The starting design is a helical minibinder of 86 residues, and its target is an NTF2 domain-containing protein from Eurotiomycetidae fungi. All structures and binding outcomes here come from computation rather than measurement.

Target sequence: MATRSEDVLTRVSTDAATEFVQSFYPALQSNRAAIASFYSQPTSTILFNGNAVADGNAVQEIFVNQMPPTHYEVQSFDCQVINPTYPTPTTSGVKLPNQTTVKDMSILLVVSGYVRFGESRDLPQRGFSETFMLVPNPTADAPKGKRRREWLIQTQNFRLVV

Starting design: SAALNRAAIALIREIVAAFPELGQPFNFFDWMLQQISGEDDEDDRKQLEAMLRWLAKQLGKQDMSKPKVRELYDRALKMAEELRNQ

In silico complex, binder last:
Amino acid sequence: MATRSEDVLTRVSTDAATEFVQSFYPALQSNRAAIASFYSQPTSTILFNGNAVADGNAVQEIFVNQMPPTHYEVQSFDCQVINPTYPTPTTSGVKLPNQTTVKDMSILLVVSGYVRFGESRDLPQRGFSETFMLVPNPTADAPKGKRRREWLIQTQNFRLVV
Amino acid sequence: SAALNRAAIALIREIVAAFPELGQPFNFFDWMLQQISGEDDEDDRKQLEAMLRWLAKQLGKQDMSKPKVRELYDRALKMAEELRNQ
Repeated sequence: MATRSEDVLTRVSTDAATEFVQSFYPALQSNRAAIASFYSQPTSTILFNGNAVADGNAVQEIFVNQMPPTHYEVQSFDCQVINPTYPTPTTSGVKLPNQTTVKDMSILLVVSGYVRFGESRDLPQRGFSETFMLVPNPTADAPKGKRRREWLIQTQNFRLVV
Repeated sequence: SAALNRAAIALIREIVAAFPELGQPFNFFDWMLQQISGEDDEDDRKQLEAMLRWLAKQLGKQDMSKPKVRELYDRALKMAEELRNQ
């Protein structure tokens, strides 16, 4: 029974995905000033139904300035560990998968559910699906830093489903 | 009615064009309108009413002494009420 480092990475990614989903969607609903703090700097691709958004600050501005009260119901999510740097040249050689630390990994996260744009419960719920790439926060380990999010959004692709 | 829904779509676009800050950096209203058919659909009617009431709320935060702001505010509320009464 062997792959203790793989078991650890799986548990870390599952815990990270769960914590992310439990904090991000409430922020979109009721703590919109915190939205940008979920995103890496820089971000890569951020799409909403194929429309590009520049970065996490831009996402926050959309929710703060344009978006009516918005209510999410997450139905499911699933995550997968991605190691984009395998094998990685180092001064001491190539980094192997069992030498990978949490700082070397990314998490692919897929979330599905329903969203309603507006306060009234009579408004239509629309299905959504979105994919995130979560990357480690390089400042999360700072000894004197405030409590920091451990995982940040590098990419996001949000789609309303028919 | 489909005619009323299409008129609401046109008014929403007119308001956002007149106040570009409502549509930057990504235009939520254009995004939502892509989801709306312009046909006689009750869910679309409800969504359009909610969008117009929200826009009226945002217009009410602007300088209401400006005739264009006041005109668009009044038209948004009137259209929202017409949509509700369908």

The binder meets the target with its second and third helices and the loop leading into the second. That loop and binder Phe28 lie along the target helix carrying Ile62 and Gln66. Binder Trp31, Met32 and Gln35 cover a strand surface that includes target Phe48, Phe117 and Leu160. From the third helix, Trp54 rests on the target's Met67–Pro69 loop, while Asp43 and Ala50 reach its Pro124 and Leu123. Each round edits the best design so far and is compared with it.

Round 1 tries F26M + Q35F. The binder's loop residue Phe26 touches target Asn51, Val53 and Ile62, and Gln35 in its second helix touches target Leu160. What happens to the interface?

Prediction: The modelled interface improves, and both edits are carried forward. Met26 trades target Val53 for Phe48, while Phe35 reaches Val162 as well as Leu160. A flexible methionine and a broad ring may suit these nonpolar surfaces, though their contributions cannot be separated.

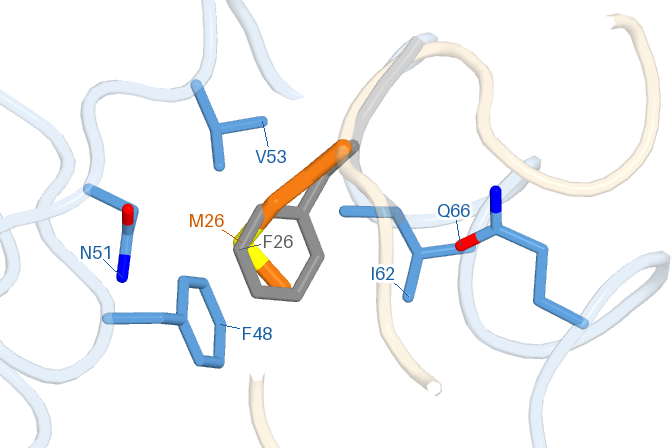
F26M is shown with target Phe48, Asn51, Val53, Ile62 and Gln66, with the old side chain gray, the new one orange and target residues blue. Only one of the repeated predictions is pictured each time, with dashes for its possible hydrogen bonds; the text goes by what most predictions agree on, which may be fewer bonds.

Round 2 tries F29V. Phe29, in the binder's second helix, only grazes target Gln66. How does a smaller side chain fare?

Prediction: The edit is expected to reduce affinity and is dropped. Val29 makes no lasting target contact, and binder Trp31 loses touch with target Phe117. Perhaps the ring supports its neighbours, or valine suits the helix poorly.

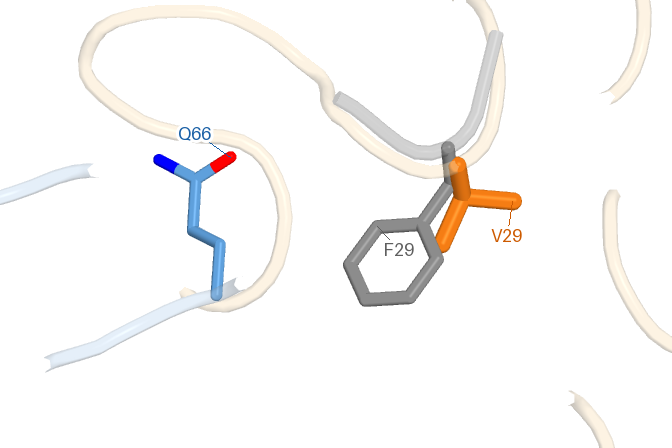
F29V is shown with target Gln66.

Round 3 tries F28T + D43I. Binder Phe28 nestles against target Gln66, Met67, Pro68 and Phe117, and Asp43 touches target Pro124. What follows?

Prediction: The pair is predicted to be severely damaging and is discarded. No reliable binding arrangement emerges, so new contacts cannot be read. Small, polar threonine may fill the ring's nonpolar site poorly, but Ile43 could also be responsible.

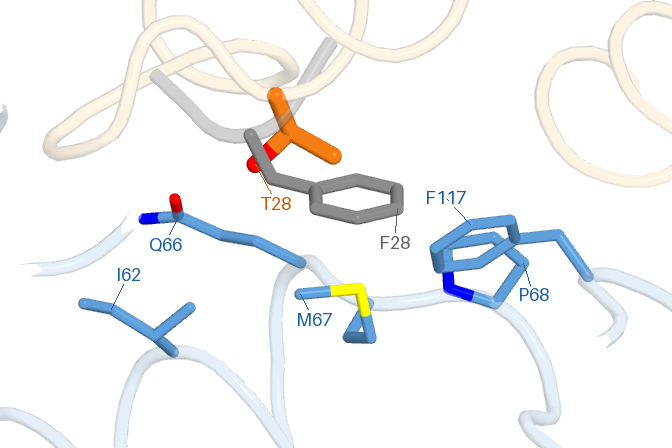
F28T is shown with target Ile62, Gln66, Met67, Pro68 and Phe117.

Round 4 tries D43N + Q47R in the binder's third helix. Asp43 sits against target Pro124, and Gln47 hydrogen-bonds to the backbone of target Phe117. How does the complex respond?

Prediction: The modelled interaction gets much weaker, and neither edit stays. The binder's placement is again uncertain. Long, charged arginine may be unable to reproduce glutamine's bond, although removing the charge of Asp43 might matter too.

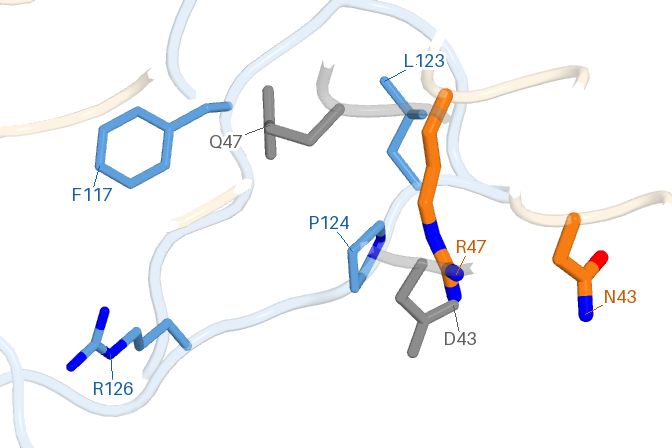
Q47R and D43N are shown with target Phe117, Leu123, Pro124 and Arg126.

Round 5 tries Q24M. Gln24, in the binder's loop, hydrogen-bonds through its backbone to target Gln66. Does its side chain matter?

Prediction: Methionine is expected to reduce affinity, so Gln24 stays. Met24 keeps the bond, but binder Leu22 and Met26 lose their backbone bonds to target Gln66, and binder Pro25 leaves target Glu61. The side chain may influence how the whole loop settles.

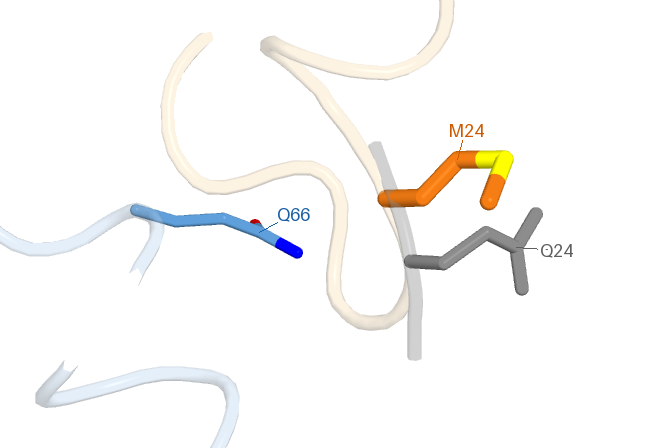
Q24M is shown with target Gln66.

Round 6 tries P20A + Q58K. Pro20, in the binder's first helix, has no persistent target contact, and Gln58 in the third just brushes target Asn65. What is their combined effect?

Prediction: The pair is predicted to be advantageous, and both are kept. Lys58 hydrogen-bonds to the backbone of target Asn65, while Ala20 stays out of contact. Binder Pro25 and Asn27 gain backbone bonds to target Gln66 as Leu22 and Gln24 lose theirs. Lysine's reach could help, as could replacing proline in a helix.

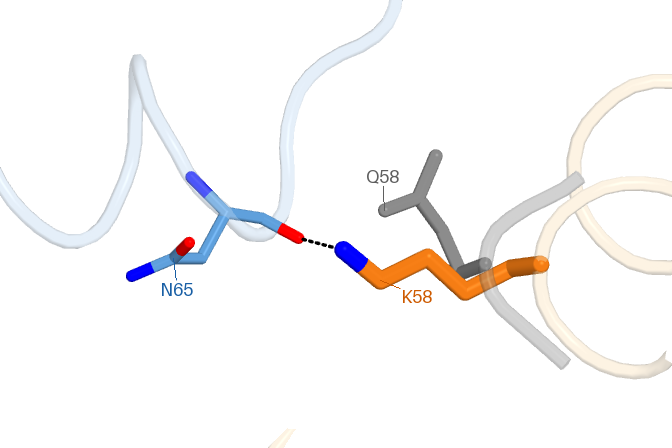
Q58K is shown with target Asn65.

Round 7 tries K58L, exchanging the binder lysine bonded to target Asn65 for a nonpolar residue. Which way does the interaction move?

Prediction: The modelled interaction gets stronger, and Leu58 is adopted. It only skims target Asn65 and Gln66, but binder Trp54 gains a hydrogen bond to the Gln66 backbone and a contact with target Pro69. Leucine may help position the tryptophan one helical turn away, and lysine's bond appears dispensable.

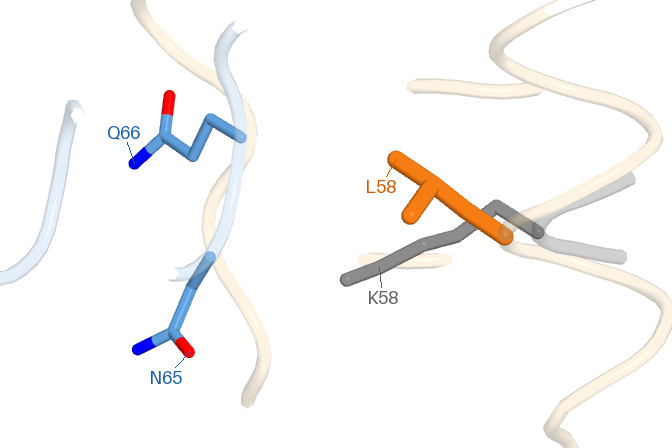
K58L is shown with target Asn65 and Gln66.

Round 8 tries D43E, lengthening the acidic binder side chain beside target Pro124. What does the extra length do?

Prediction: Expected affinity is about the same, and Asp43 remains. Glu43 also touches target Pro124, suggesting room for either acid.

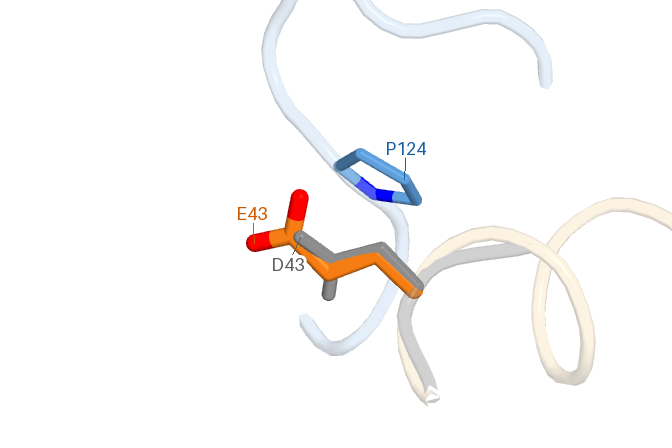
D43E is shown with target Pro124.

Round 9 tries F28V + Q47N. Binder Phe28 now touches target Met67, Pro68 and Phe117 and bonds through its backbone to Gln66. Binder Gln47 bonds to the target's Phe117 backbone. How do shorter residues fare?

Prediction: The modelled interface deteriorates, and the pair is set aside. Val28 keeps the backbone bond and touches target Ile62, Gln66 and Met67, but not Pro68 or Phe117. Asn47 rests on target Pro124 without the Phe117 bond. Lost reach at either position could explain the result.

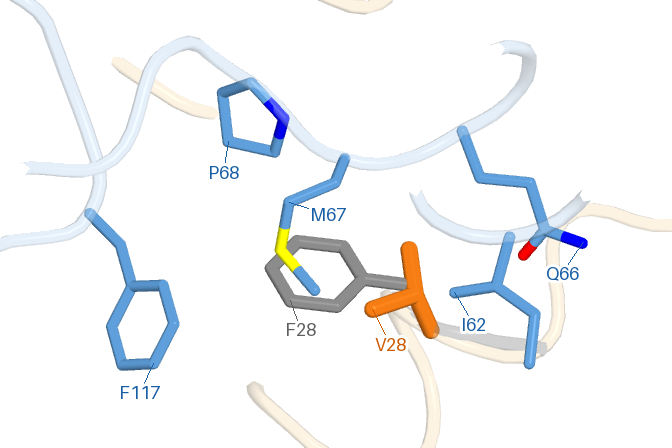
F28V is shown with target Ile62, Gln66, Met67, Pro68 and Phe117.

Round 10 tries F28L alone, replacing the binder ring against target Met67, Pro68 and Phe117. What does leucine do here?

Prediction: Leucine is predicted to be tolerated, with no clear gain, so Phe28 stays. Leu28 touches the same target residues as Val28 did. An aromatic ring therefore seems optional, and suspicion for round 9 shifts toward Asn47, though valine's smaller size may also count.

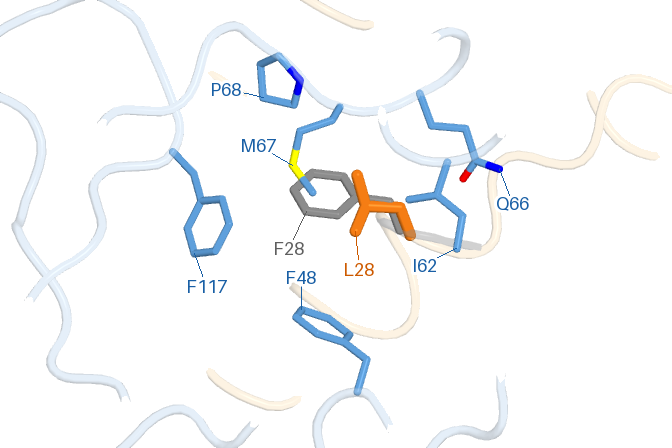
F28L is shown with target Phe48, Ile62, Gln66, Met67, Pro68 and Phe117.

Round 11 tries N27H + F28M. Both binder positions bond through their backbones to target Gln66, and Phe28 also covers target Met67, Pro68 and Phe117. What results?

Prediction: These edits are expected to reduce affinity and are not kept. Both backbone bonds survive, and Met28 touches target Gln66, Met67 and Pro68 but misses Phe117. Leu28 missed it too without penalty, so the contacts leave this decline unexplained.

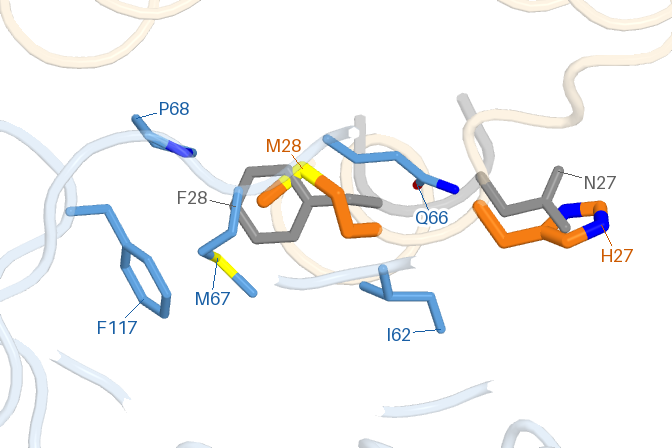
F28M and N27H are shown with target Ile62, Gln66, Met67, Pro68 and Phe117.

Round 12 tries Q47I + L58Q. Binder Gln47 bonds to the target's Phe117 backbone, and Leu58 lightly touches target Asn65 and Gln66. What comes of trading their polarities?

Prediction: The modelled interface deteriorates sharply, and both edits are rejected. Ile47 lies against target Pro124, its side chain unable to hydrogen-bond, and Gln58 has no sustained target contact. Binder Phe35 gains a backbone bond to target Arg126, apparently too little to compensate. Losing Gln47's bond and undoing the gain at position 58 may both contribute.

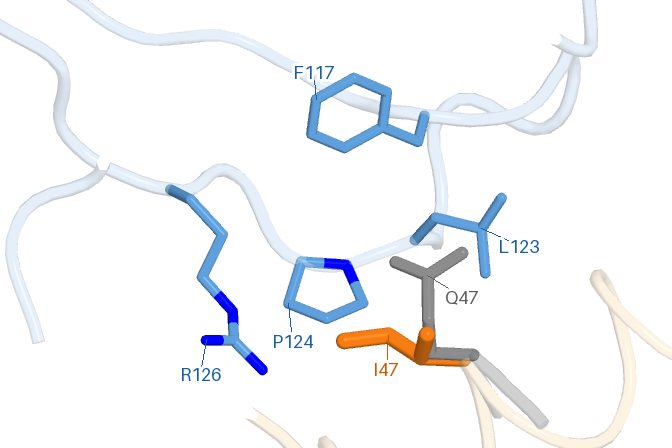
Q47I is shown with target Phe117, Leu123, Pro124 and Arg126.

Round 13 tries P25H. The binder's loop residue Pro25 bonds through its backbone to target Gln66. How does histidine compare?

Prediction: The modelled interaction hardly changes, and Pro25 is retained. His25 makes the same bond, probably because the side chain takes no direct part in it.

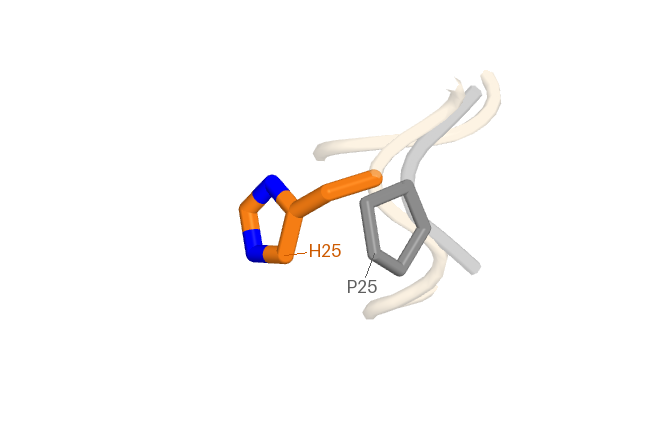
P25H is shown, with no target residue near enough to be drawn.

Round 14 tries F35V. Binder Phe35 now lies against target Asn49 and Leu160. Does size matter here?

Prediction: Valine is predicted to be tolerated but no better, so Phe35 stays. Val35 keeps target Leu160 and exchanges Asn49 for Arg126, while binder Asn27 gains contacts with target Ile62 and Gln66. A modest nonpolar group may be enough to cover Leu160.

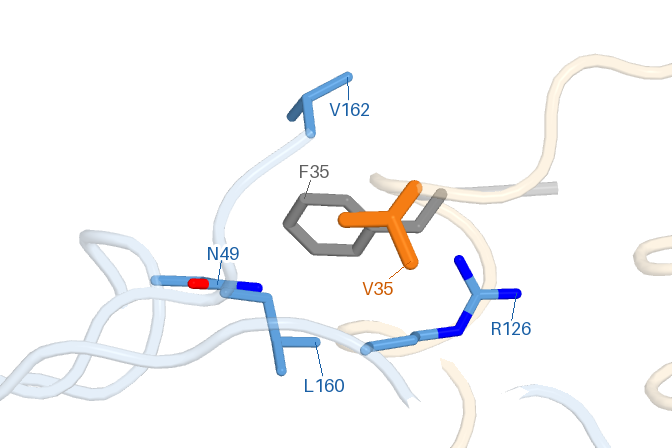
F35V is shown with target Asn49, Arg126, Leu160 and Val162.

Round 15 tries N27K. Asn27, at the start of the binder's second helix, bonds through its backbone to target Gln66. What does a positive charge do?

Prediction: Expected affinity is essentially unchanged, and Asn27 is kept. Lys27 preserves the bond, which suggests some freedom in this side chain.

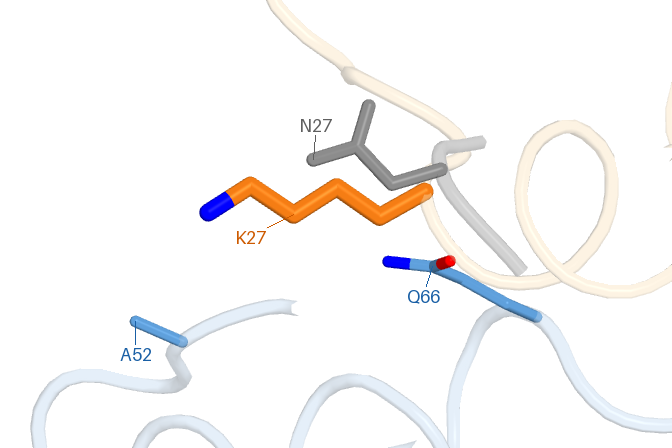
N27K is shown with target Ala52 and Gln66.

Round 16 tries W31Q + L58T. Binder Trp31 now spans target Phe48, Asn51, Val53 and Ile62, while Leu58 skims target Asn65 and Gln66. How do polar replacements fare?

Prediction: The pair is predicted to be damaging and is dropped. Gln31 hydrogen-bonds to target Asn49 and touches Asn51 but leaves the nonpolar residues, and Thr58 makes no regular contact. Binder Asn27, Phe28 and Trp54 lose their hydrogen bonds to target Gln66. New contacts elsewhere seem not to replace the ring's coverage or leucine's support, though neither edit is isolated.

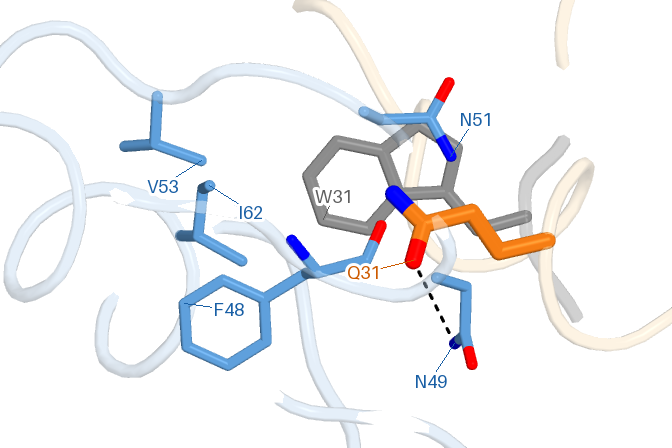
W31Q is shown with target Phe48, Asn49, Asn51, Val53 and Ile62.

The best design overall comes from round 7 and carries P20A + F26M + Q35F + Q58L. Its interface is confidently modelled, and it is predicted to bind far better than the starting design.

Final design: SAALNRAAIALIREIVAAFAELGQPMNFFDWMLQFISGEDDEDDRKQLEAMLRWLAKLLGKQDMSKPKVRELYDRALKMAEELRNQ

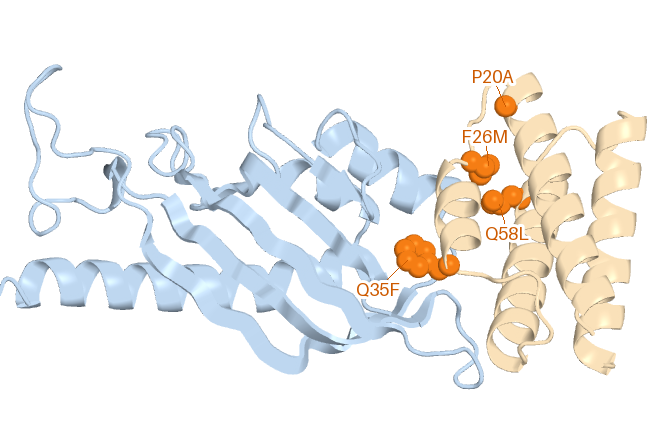
The whole final complex is shown with the target pale blue, the binder pale orange and side chains that differ from the start as orange spheres.

For this target, the predictions favor a binder whose backbone at positions 25, 27 and 28 hydrogen-bonds to target Gln66, surrounded by nonpolar side chains. Phenylalanine or leucine suits binder position 28 beside target Met67, and phenylalanine or valine suits position 35 over target Leu160. Binder Trp31 covers target Phe48, Val53 and Ile62, with Met26 nearby. Binder Trp54 lies on the target's Met67–Pro69 loop, and Leu58 is preferred to lysine beside it. Binder Met32 on target Phe117 and Ala50 on target Leu123 complete the surface, although they, like Trp54, were never varied.

The predictions also favor keeping binder Gln47 for its bond to the target's Phe117 backbone, since every replacement fared worse, though always alongside another edit. Either acid serves at position 43, and positions 25 and 27 allow some variation. They disfavor methionine at 24 and valine at 29 and, on evidence from paired edits only, small polar residues at 28 or 58 and glutamine at 31.